# Nanobody swaps against a DUF4160 domain-containing protein

The target is a DUF4160 domain-containing protein from Gammaproteobacteria.

Target sequence: MPSISMFYGLIVYMYFRDNRQHKLPHIHVRYQDEEVVVSISDGDVLEGRIPPAKMKLLQAWIELHKEELVADWALAATGEQPYKIEPLR

Starting nanobody, numbered sequentially along the chain: QVQLVESGGGMVQPGGSLRLSCAASGFTISDYYMSWVRRAPGKGPEWVSTIRDSSDTANYADSVKGRFTISRDNAKNTLYLQMNSLKPEDTALYYCAALTTRSPDVHWGQGTQVTVSS

Backbone model:
């Protein structure tokens, strides 16, 4: 699955049919060898972790692009590839 | 039953305007993020615009920014897309979608065709 964005060493992915218990709109974010799963609503951690400084950047990005993330989730729900979203600047 | 029905599509010349409607039934659109997504012939889906569930805050794809305006009328439970300065590359099947970040519910309409051609 291609990433939907990359910034500050974070790589953001969206998987709708994640067989884990994360049914609410969410994203997977990789930083180096670590991974966090966060809700799109407020960036709440559902699973895993990344360094706190990177988490703050991720949460800012989520808020700035929430409309796009919501649209991407709707696309992913149909099995379509989510749209790429501008990195945090 | 939950339903989204798009209308207002049609054939228009370049530079023209159209207003799409998306009428919702079975749920209240003010509780949802509402989006327009389009699919051009031979291409994958493209996000157009989204308006937030709790405000008039909206965002647009770069390709339509300044030309398209998303809005809603909560009293009529209807989402709109005003499309101005239409170009041939805007030709697509336009869908509306509804979802919240607090629920797994995702709702899609059947789409309305927009054709921009001389």
């Amino acid at each position: 699955m291609p990433s939907i964005s990359m910034f500050y060493g974070l790589i953001v992915y969206m998987y709708f049919r994640d067989n884990r218990q994360h049914k609410l709109p969410h994203i997977h974010v990789r930083y180096q060898d670590e991974e966090v799963v966060v809700s799109i609503s407020d960036g709440d951690v559902l699973e895993g972790r990344i360094p706190p400084a990177k988490m703050k950047l991720l949460q800012a990005w989520i808020e700035l692009h929430k409309e796009e993330l919501v649209a991407d989730w709707a696309l992913a729900a149909t099995g379509e590839q989510p749209y790429k979203i501008e990195p945090l600047r | 039953q939950v339903q989204l029905v798009e209308s207002g599509g049609g054939m228009v010349q370049p530079g023209g305007s159209l207003r799409l409607s998306c009428a919702a039934s079975g749920f209240t659109i003010s509780d949802y993020y509402m989006s327009w997504v389009r699919r051009a012939p031979g291409k994958g889906p493209e996000w157009v615009s989204t308006i937030r569930d709790s405000s008039d805050t909206a965002n647009y794809a770069d390709s339509v920014k300044g030309r398209f305006t998303i809005s809603r009328d909560n009293a009529k439970n209807t989402l709109y897309l005003q499309m101005n300065s239409l170009k041939p590359e805007d030709t697509a099947l336009y869908y509306c979608a509804a979802l919240t970040t607090r629920s797994p519910d995702v709702h899609w309409g059947q789409g309305t065709q927009v054709t921009v051609s001389s």

None of these binders was made or assayed, so every structure and outcome here is a prediction.

## The CDR loops and the target's helical face

The first candidate combines T57K in CDR2 with P104Q in CDR3, and the calculation is indifferent. Binder T57 only grazes target E67, and lysine finds no lasting partner despite its complementary charge. Q104 settles against target K23, which the proline merely brushed, while binder P45 loses target E80. The starting design remains the parent, the best so far and the base for the next swap.

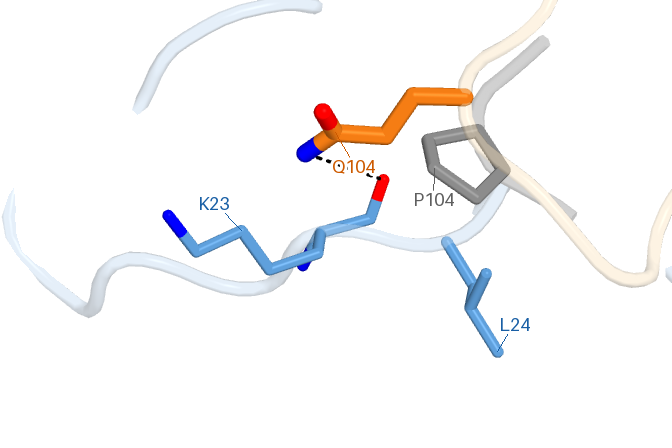
P104Q beside target K23 and L24, with the old side chain in gray, the new one in orange and target residues in blue. In every panel, a dashed line is a polar contact in that particular model; the discussion ignores those that don't recur across predictions.

L99F, in CDR3, is strongly disfavored by the calculation. The parent's leucine rests on a hydrophobic helical patch formed by target V70, W73 and A74. With phenylalanine, the binder cannot be placed reliably. The ring is suitably nonpolar, so I suspect its size or rigidity is the trouble.

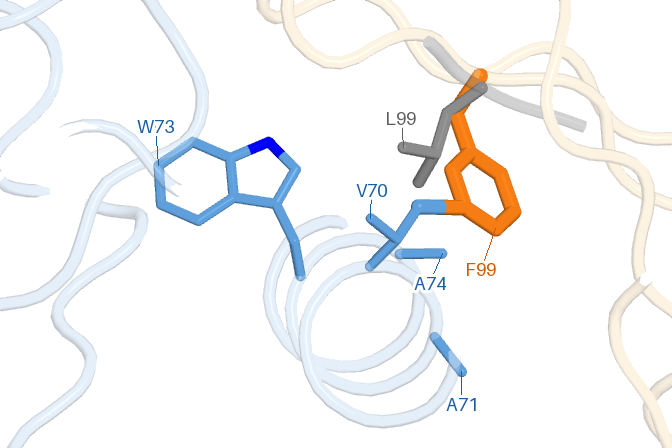
L99F with target V70, A71, W73 and A74.

In CDR2, the swap N59Y is disfavored. Asparagine lies against target E67, a reasonable place for a small polar group. The tyrosine candidate has no trustworthy pose, so crowding by the ring is only a guess.

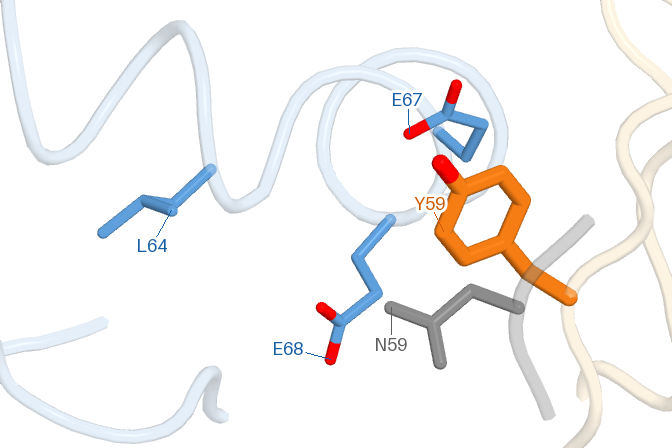
N59Y near target L64, E67 and E68.

Pairing T50K in CDR2 with R102H in CDR3 gives a heavily disfavored candidate. In the parent, T50 sits against target E67 and R102 skims target L24, but after the swaps the binding geometry is uncertain. Lysine beside glutamate looks attractive, yet a long side chain may not fit where threonine does. The effects of the two swaps cannot be separated.

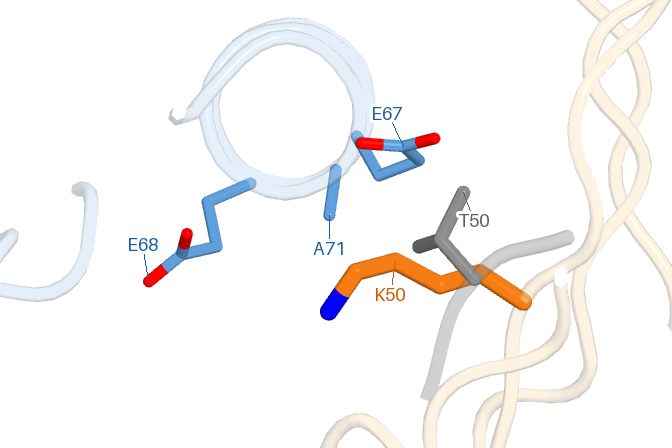
T50K alongside target E67, E68 and A71.

The CDR3 swap T101L is favored by the calculation. Threonine meets target I40 and S41, and leucine keeps both while reaching target P25 and V70. A longer nonpolar side chain seems to bridge the target's loops and its helical face. This candidate becomes the parent.

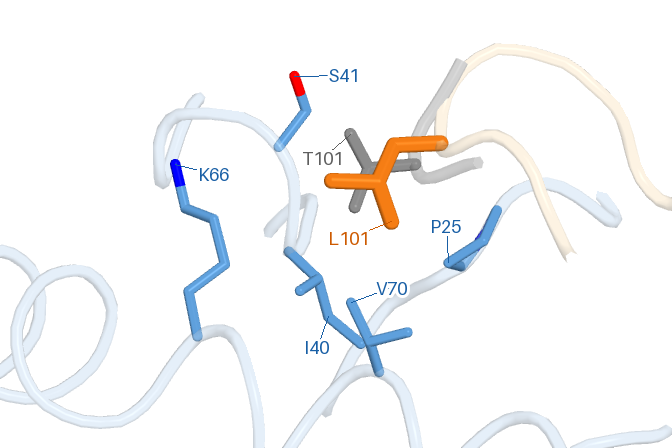
T101L among target P25, I40, S41, K66 and V70.

On that parent, Y33Q in CDR1 is disfavored by a wide margin. The tyrosine lies on target K66 and V70, where a ring can cover both the lysine's aliphatic stem and the valine. Glutamine yields no dependable model of the complex, and I infer that a flexible amide is a poor substitute for that broad surface.

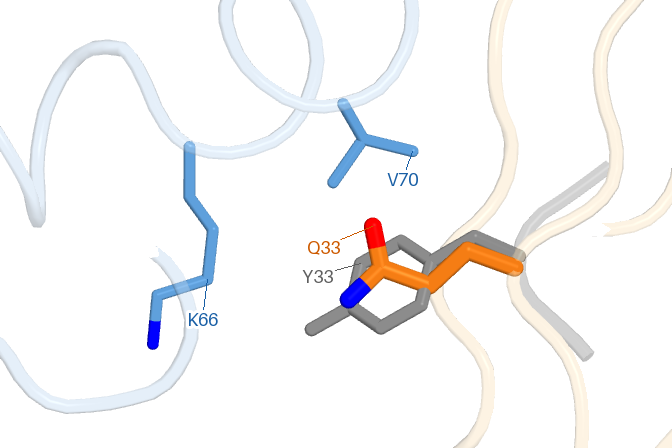
Y33Q next to target K66 and V70.

Y33G in CDR1 and L99T in CDR3 come together, and the calculation disfavors the pair. Glycine gives up the ring's hold on target K66 and V70. T99 keeps target V70 and A74 but not W73, and binder W108 loses target L75. Reduced nonpolar coverage is a plausible cause, though neither swap is isolated. The contacts do not explain why this candidate suffers less than Y33Q.

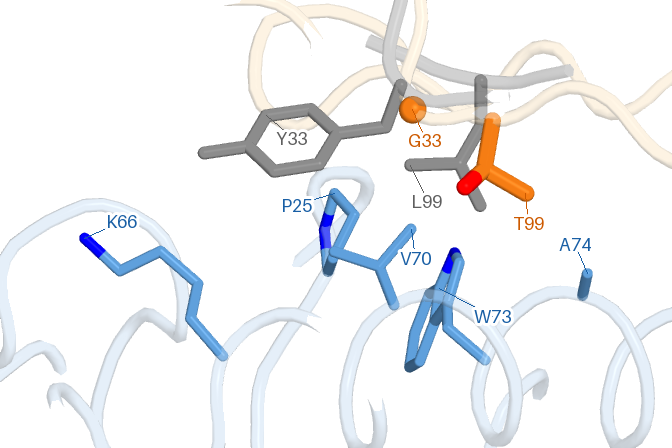
L99T and Y33G with target P25, K66, V70, W73 and A74.

## Along CDR3

L99H is disfavored relative to the parent. Where leucine spans target V70, W73 and A74, histidine retains only V70. Binder V106 also loses target A77, and binder W108 loses its hydrogen bond to the backbone of target A74. A new backbone hydrogen bond from binder P104 to target W73 apparently does not compensate. A polar ring probably suits this hydrophobic patch poorly.

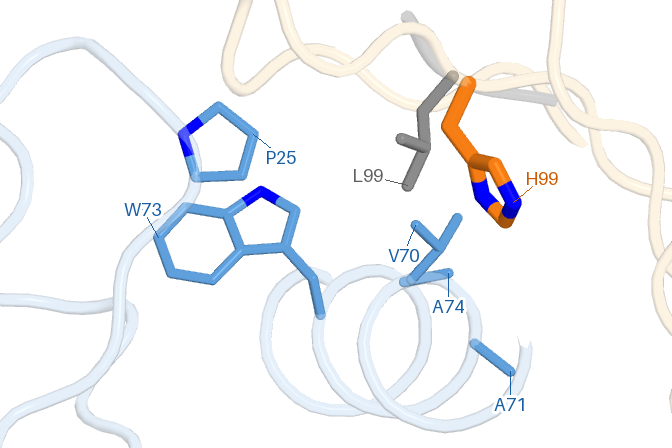
L99H amid target P25, V70, A71, W73 and A74.

With R102L, the candidate comes out disfavored. Arginine has only a glancing contact with target L24, and leucine is similarly tenuous against target L24 and S41. Such marginal contacts do not account for the result.

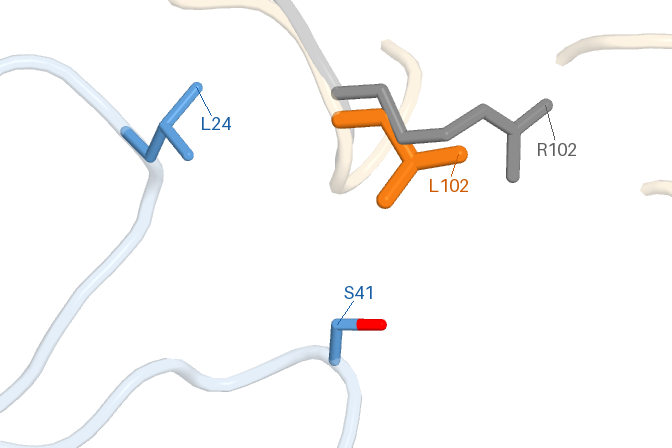
R102L near target L24 and S41.

L101I exchanges one isomer for another and is disfavored by the calculation. Leucine touches target P25, I40, S41 and V70, whereas isoleucine holds only S41. Size and hydrophobicity hardly differ, so shape is the likely issue. Like the original threonine, isoleucine branches next to the backbone, and this site seems to prefer its bulk farther out.

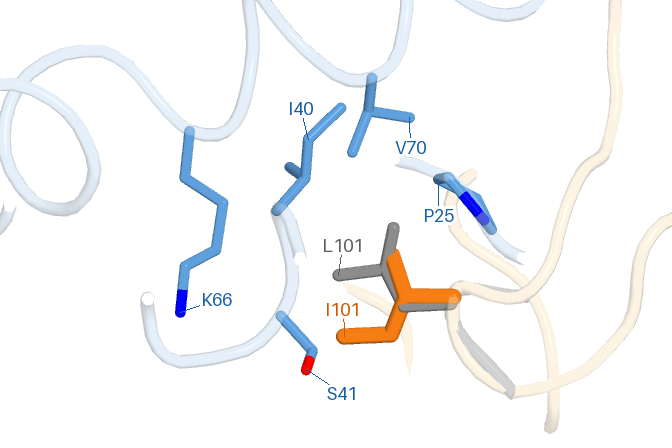
L101I with target P25, I40, S41, K66 and V70.

At the base of CDR3, A97S makes no appreciable difference. Alanine and serine both sit at the fringe of target A74, and the added hydroxyl picks up no target partner. The parent keeps its alanine.

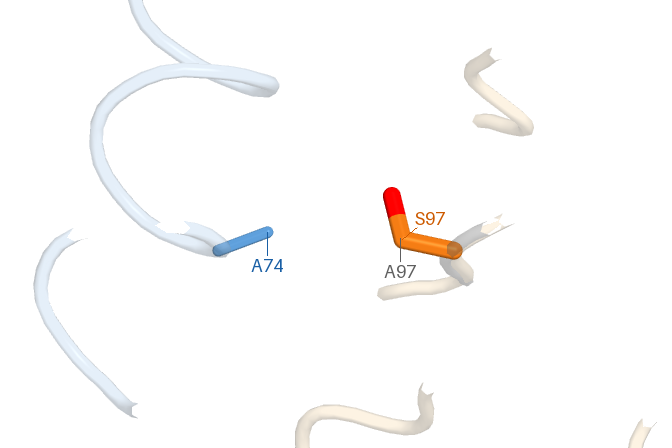
A97S beside target A74.

The calculation treats S103T as neutral. Either side chain just brushes L24 and P25 in a target loop, so the extra methyl group presumably has little to press against. The parent still carries T101L alone.

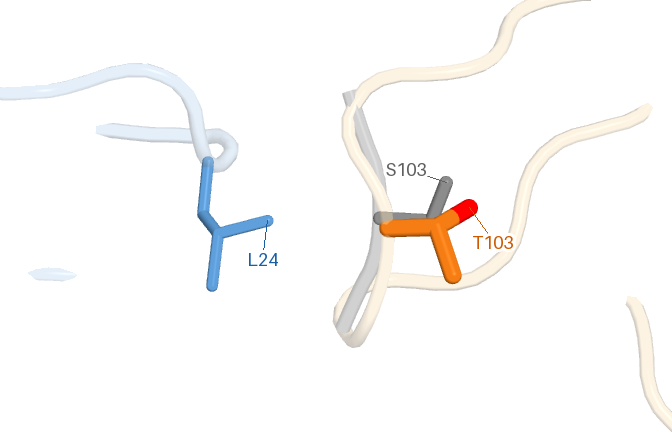
S103T beside target L24.

## Around the acidic and hydrophobic patches

R52Y, in CDR2, is sharply disfavored. In the starting model, this arginine forms salt bridges with target E63 and E67 and hydrogen-bonds to the E63 backbone, despite the positive charge of target K66 nearby. Tyrosine makes no persistent contact. Binder T50 and W108 also lose their hydrogen bonds to the target backbone, and target W73 trades its packing with binder L99 for a hydrogen bond to the backbone of binder P104. The acidic patch appears to need the positive partner.

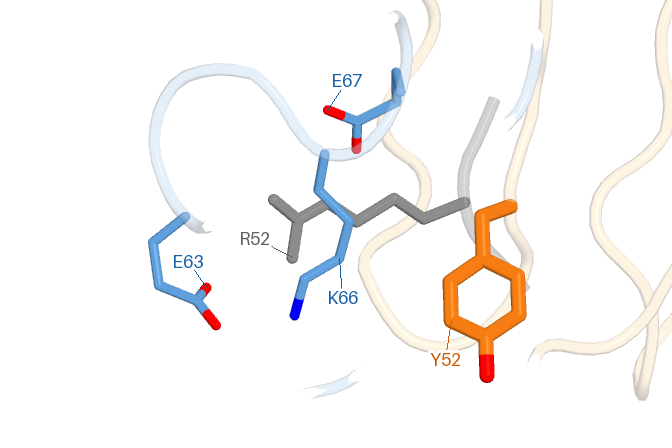
R52Y with target E63, K66 and E67.

Back in CDR3, L99V is favored by the calculation. Valine stays on target V70 and A74 and lets go of W73, while binder L101 loses target I40 and binder W108 loses target L75. Those losses do not explain an improvement. A compact nonpolar residue may simply sit more comfortably against the helix, which would fit the results with phenylalanine and histidine. Threonine makes the same contacts as valine, but it is more polar and was tried only with Y33G. L99V joins T101L in the parent.

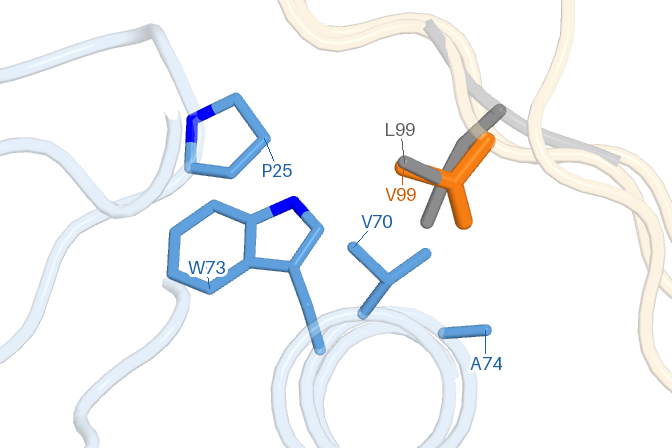
L99V among target P25, V70, W73 and A74.

The CDR2 swap T50N proves strongly disfavored. Threonine both nestles against target E67 and hydrogen-bonds to its backbone, and asparagine preserves only the bond. The framework contacts shift too: binder W47 leaves target E68, binder P45 meets target E80, and both form backbone hydrogen bonds to target Y83. I read this as a binder that sits differently once threonine's close fit is gone.

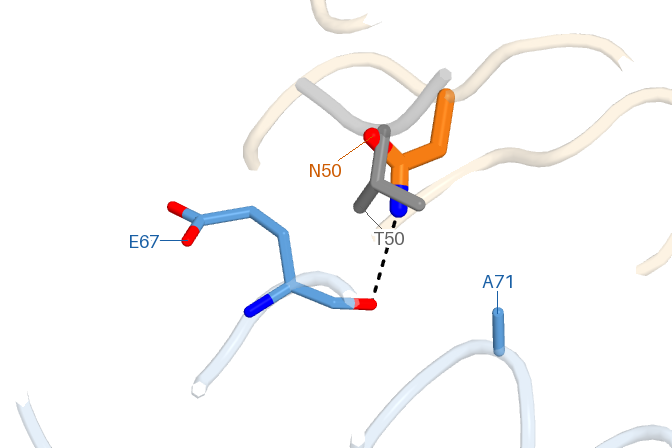
T50N next to target E67 and A71.

P104Q, now on its own in CDR3, is neither favored nor disfavored. Glutamine keeps the proline's contact with target K23 and adds a hydrogen bond to the backbone of target H22, while binder L101 regains target I40. The new bond may do little more than replace one to water. The swap is not carried forward.

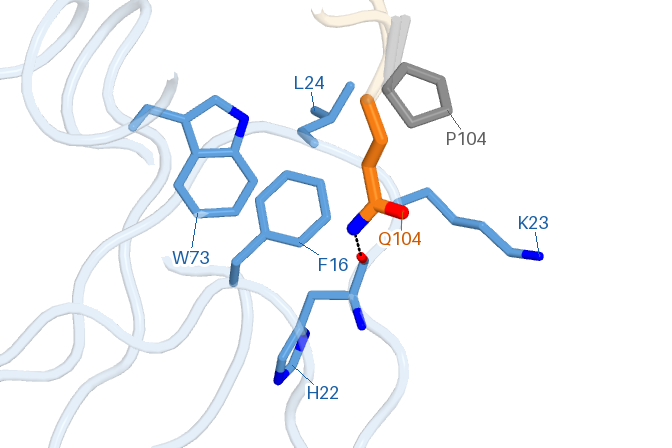
P104Q with target F16, H22, K23, L24 and W73.

Y33W in CDR1 comes with T100S in CDR3, and the calculation favors the combination. Tryptophan keeps the tyrosine's contacts with target K66 and V70 and extends to E67, while binder position 100 only skirts target P25 before and after. Binder W47 gains packing against target E67 as binder R52 loses it, and binder W108 recovers target L75. The larger ring is a tempting explanation, consistent with the glutamine and glycine candidates, but neither swap is tested alone. Both pass into the parent.

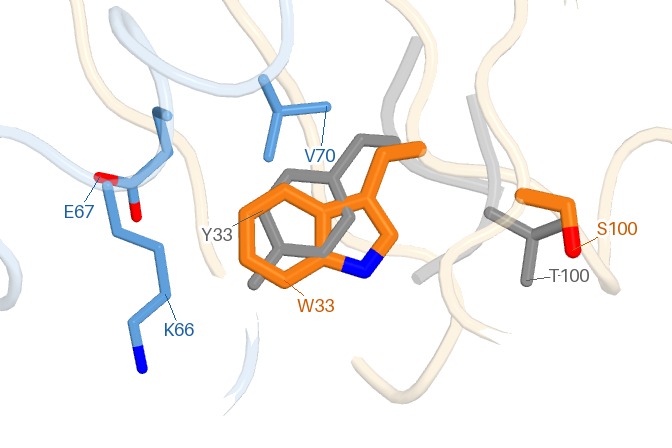
Y33W and T100S with target K66, E67 and V70.

A candidate carrying T50Y in CDR2 and S103M in CDR3 is heavily disfavored. Tyrosine still leans on target E67 but lacks threonine's hydrogen bond to its backbone, and M103, like the serine, hardly reaches target L24. Binder W47 comes off target E67 and E68, and binder R52 is no longer close to target K66. Meanwhile, binder P45 and E46 form backbone hydrogen bonds to target Y83, and binder P104 meets target L24. The resemblance to T50N points to position 50, although a contribution from S103M cannot be excluded.

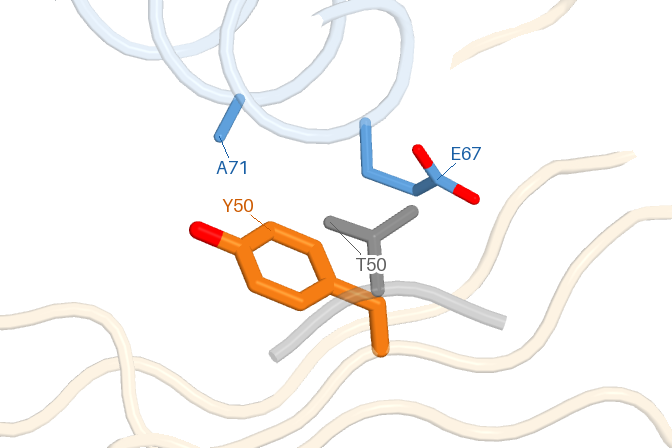
T50Y beside target E67 and A71.

## The whole interface

The best design carries Y33W, L99V, T100S and T101L. The calculation strongly favors it over the start and models its interface with confidence.

Final sequence: QVQLVESGGGMVQPGGSLRLSCAASGFTISDYWMSWVRRAPGKGPEWVSTIRDSSDTANYADSVKGRFTISRDNAKNTLYLQMNSLKPEDTALYYCAAVSLRSPDVHWGQGTQVTVSS

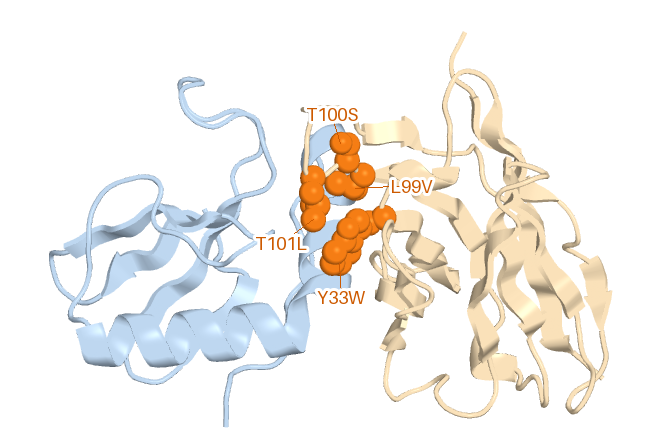
The final complex, with the target in pale blue, the binder in pale orange and the side chains that differ from the start as orange spheres.

The predictions favor a binder that covers the target's helical face with closely fitted side chains. Around target E67, they prefer arginine at binder position 52 for the salt bridge, threonine at 50 for packing combined with a backbone hydrogen bond, and asparagine over tyrosine at 59. They favor a broad aromatic residue at binder position 33, across target K66 and V70, and a compact aliphatic one at 99, against target V70 and A74. At binder position 101, leucine is the preferred shape for reaching target P25 and S41.

Binder V106 and the framework residues P45, W47 and W108 extend the modelled packing, and binder R39 pairs with target E80, though none of these was varied. Binder positions 57, 97, 103 and 104 each tolerate a swap without predicted gain, whereas R102 is preferred over leucine despite its faint contact.

The predictions argue against rings at binder position 99, larger residues at 50, branching next to the backbone at 101, and removing either the ring at 33 or the charge at 52. Across these candidates, suitable shape and chemistry appear to be a better guide to predicted binding than added contacts.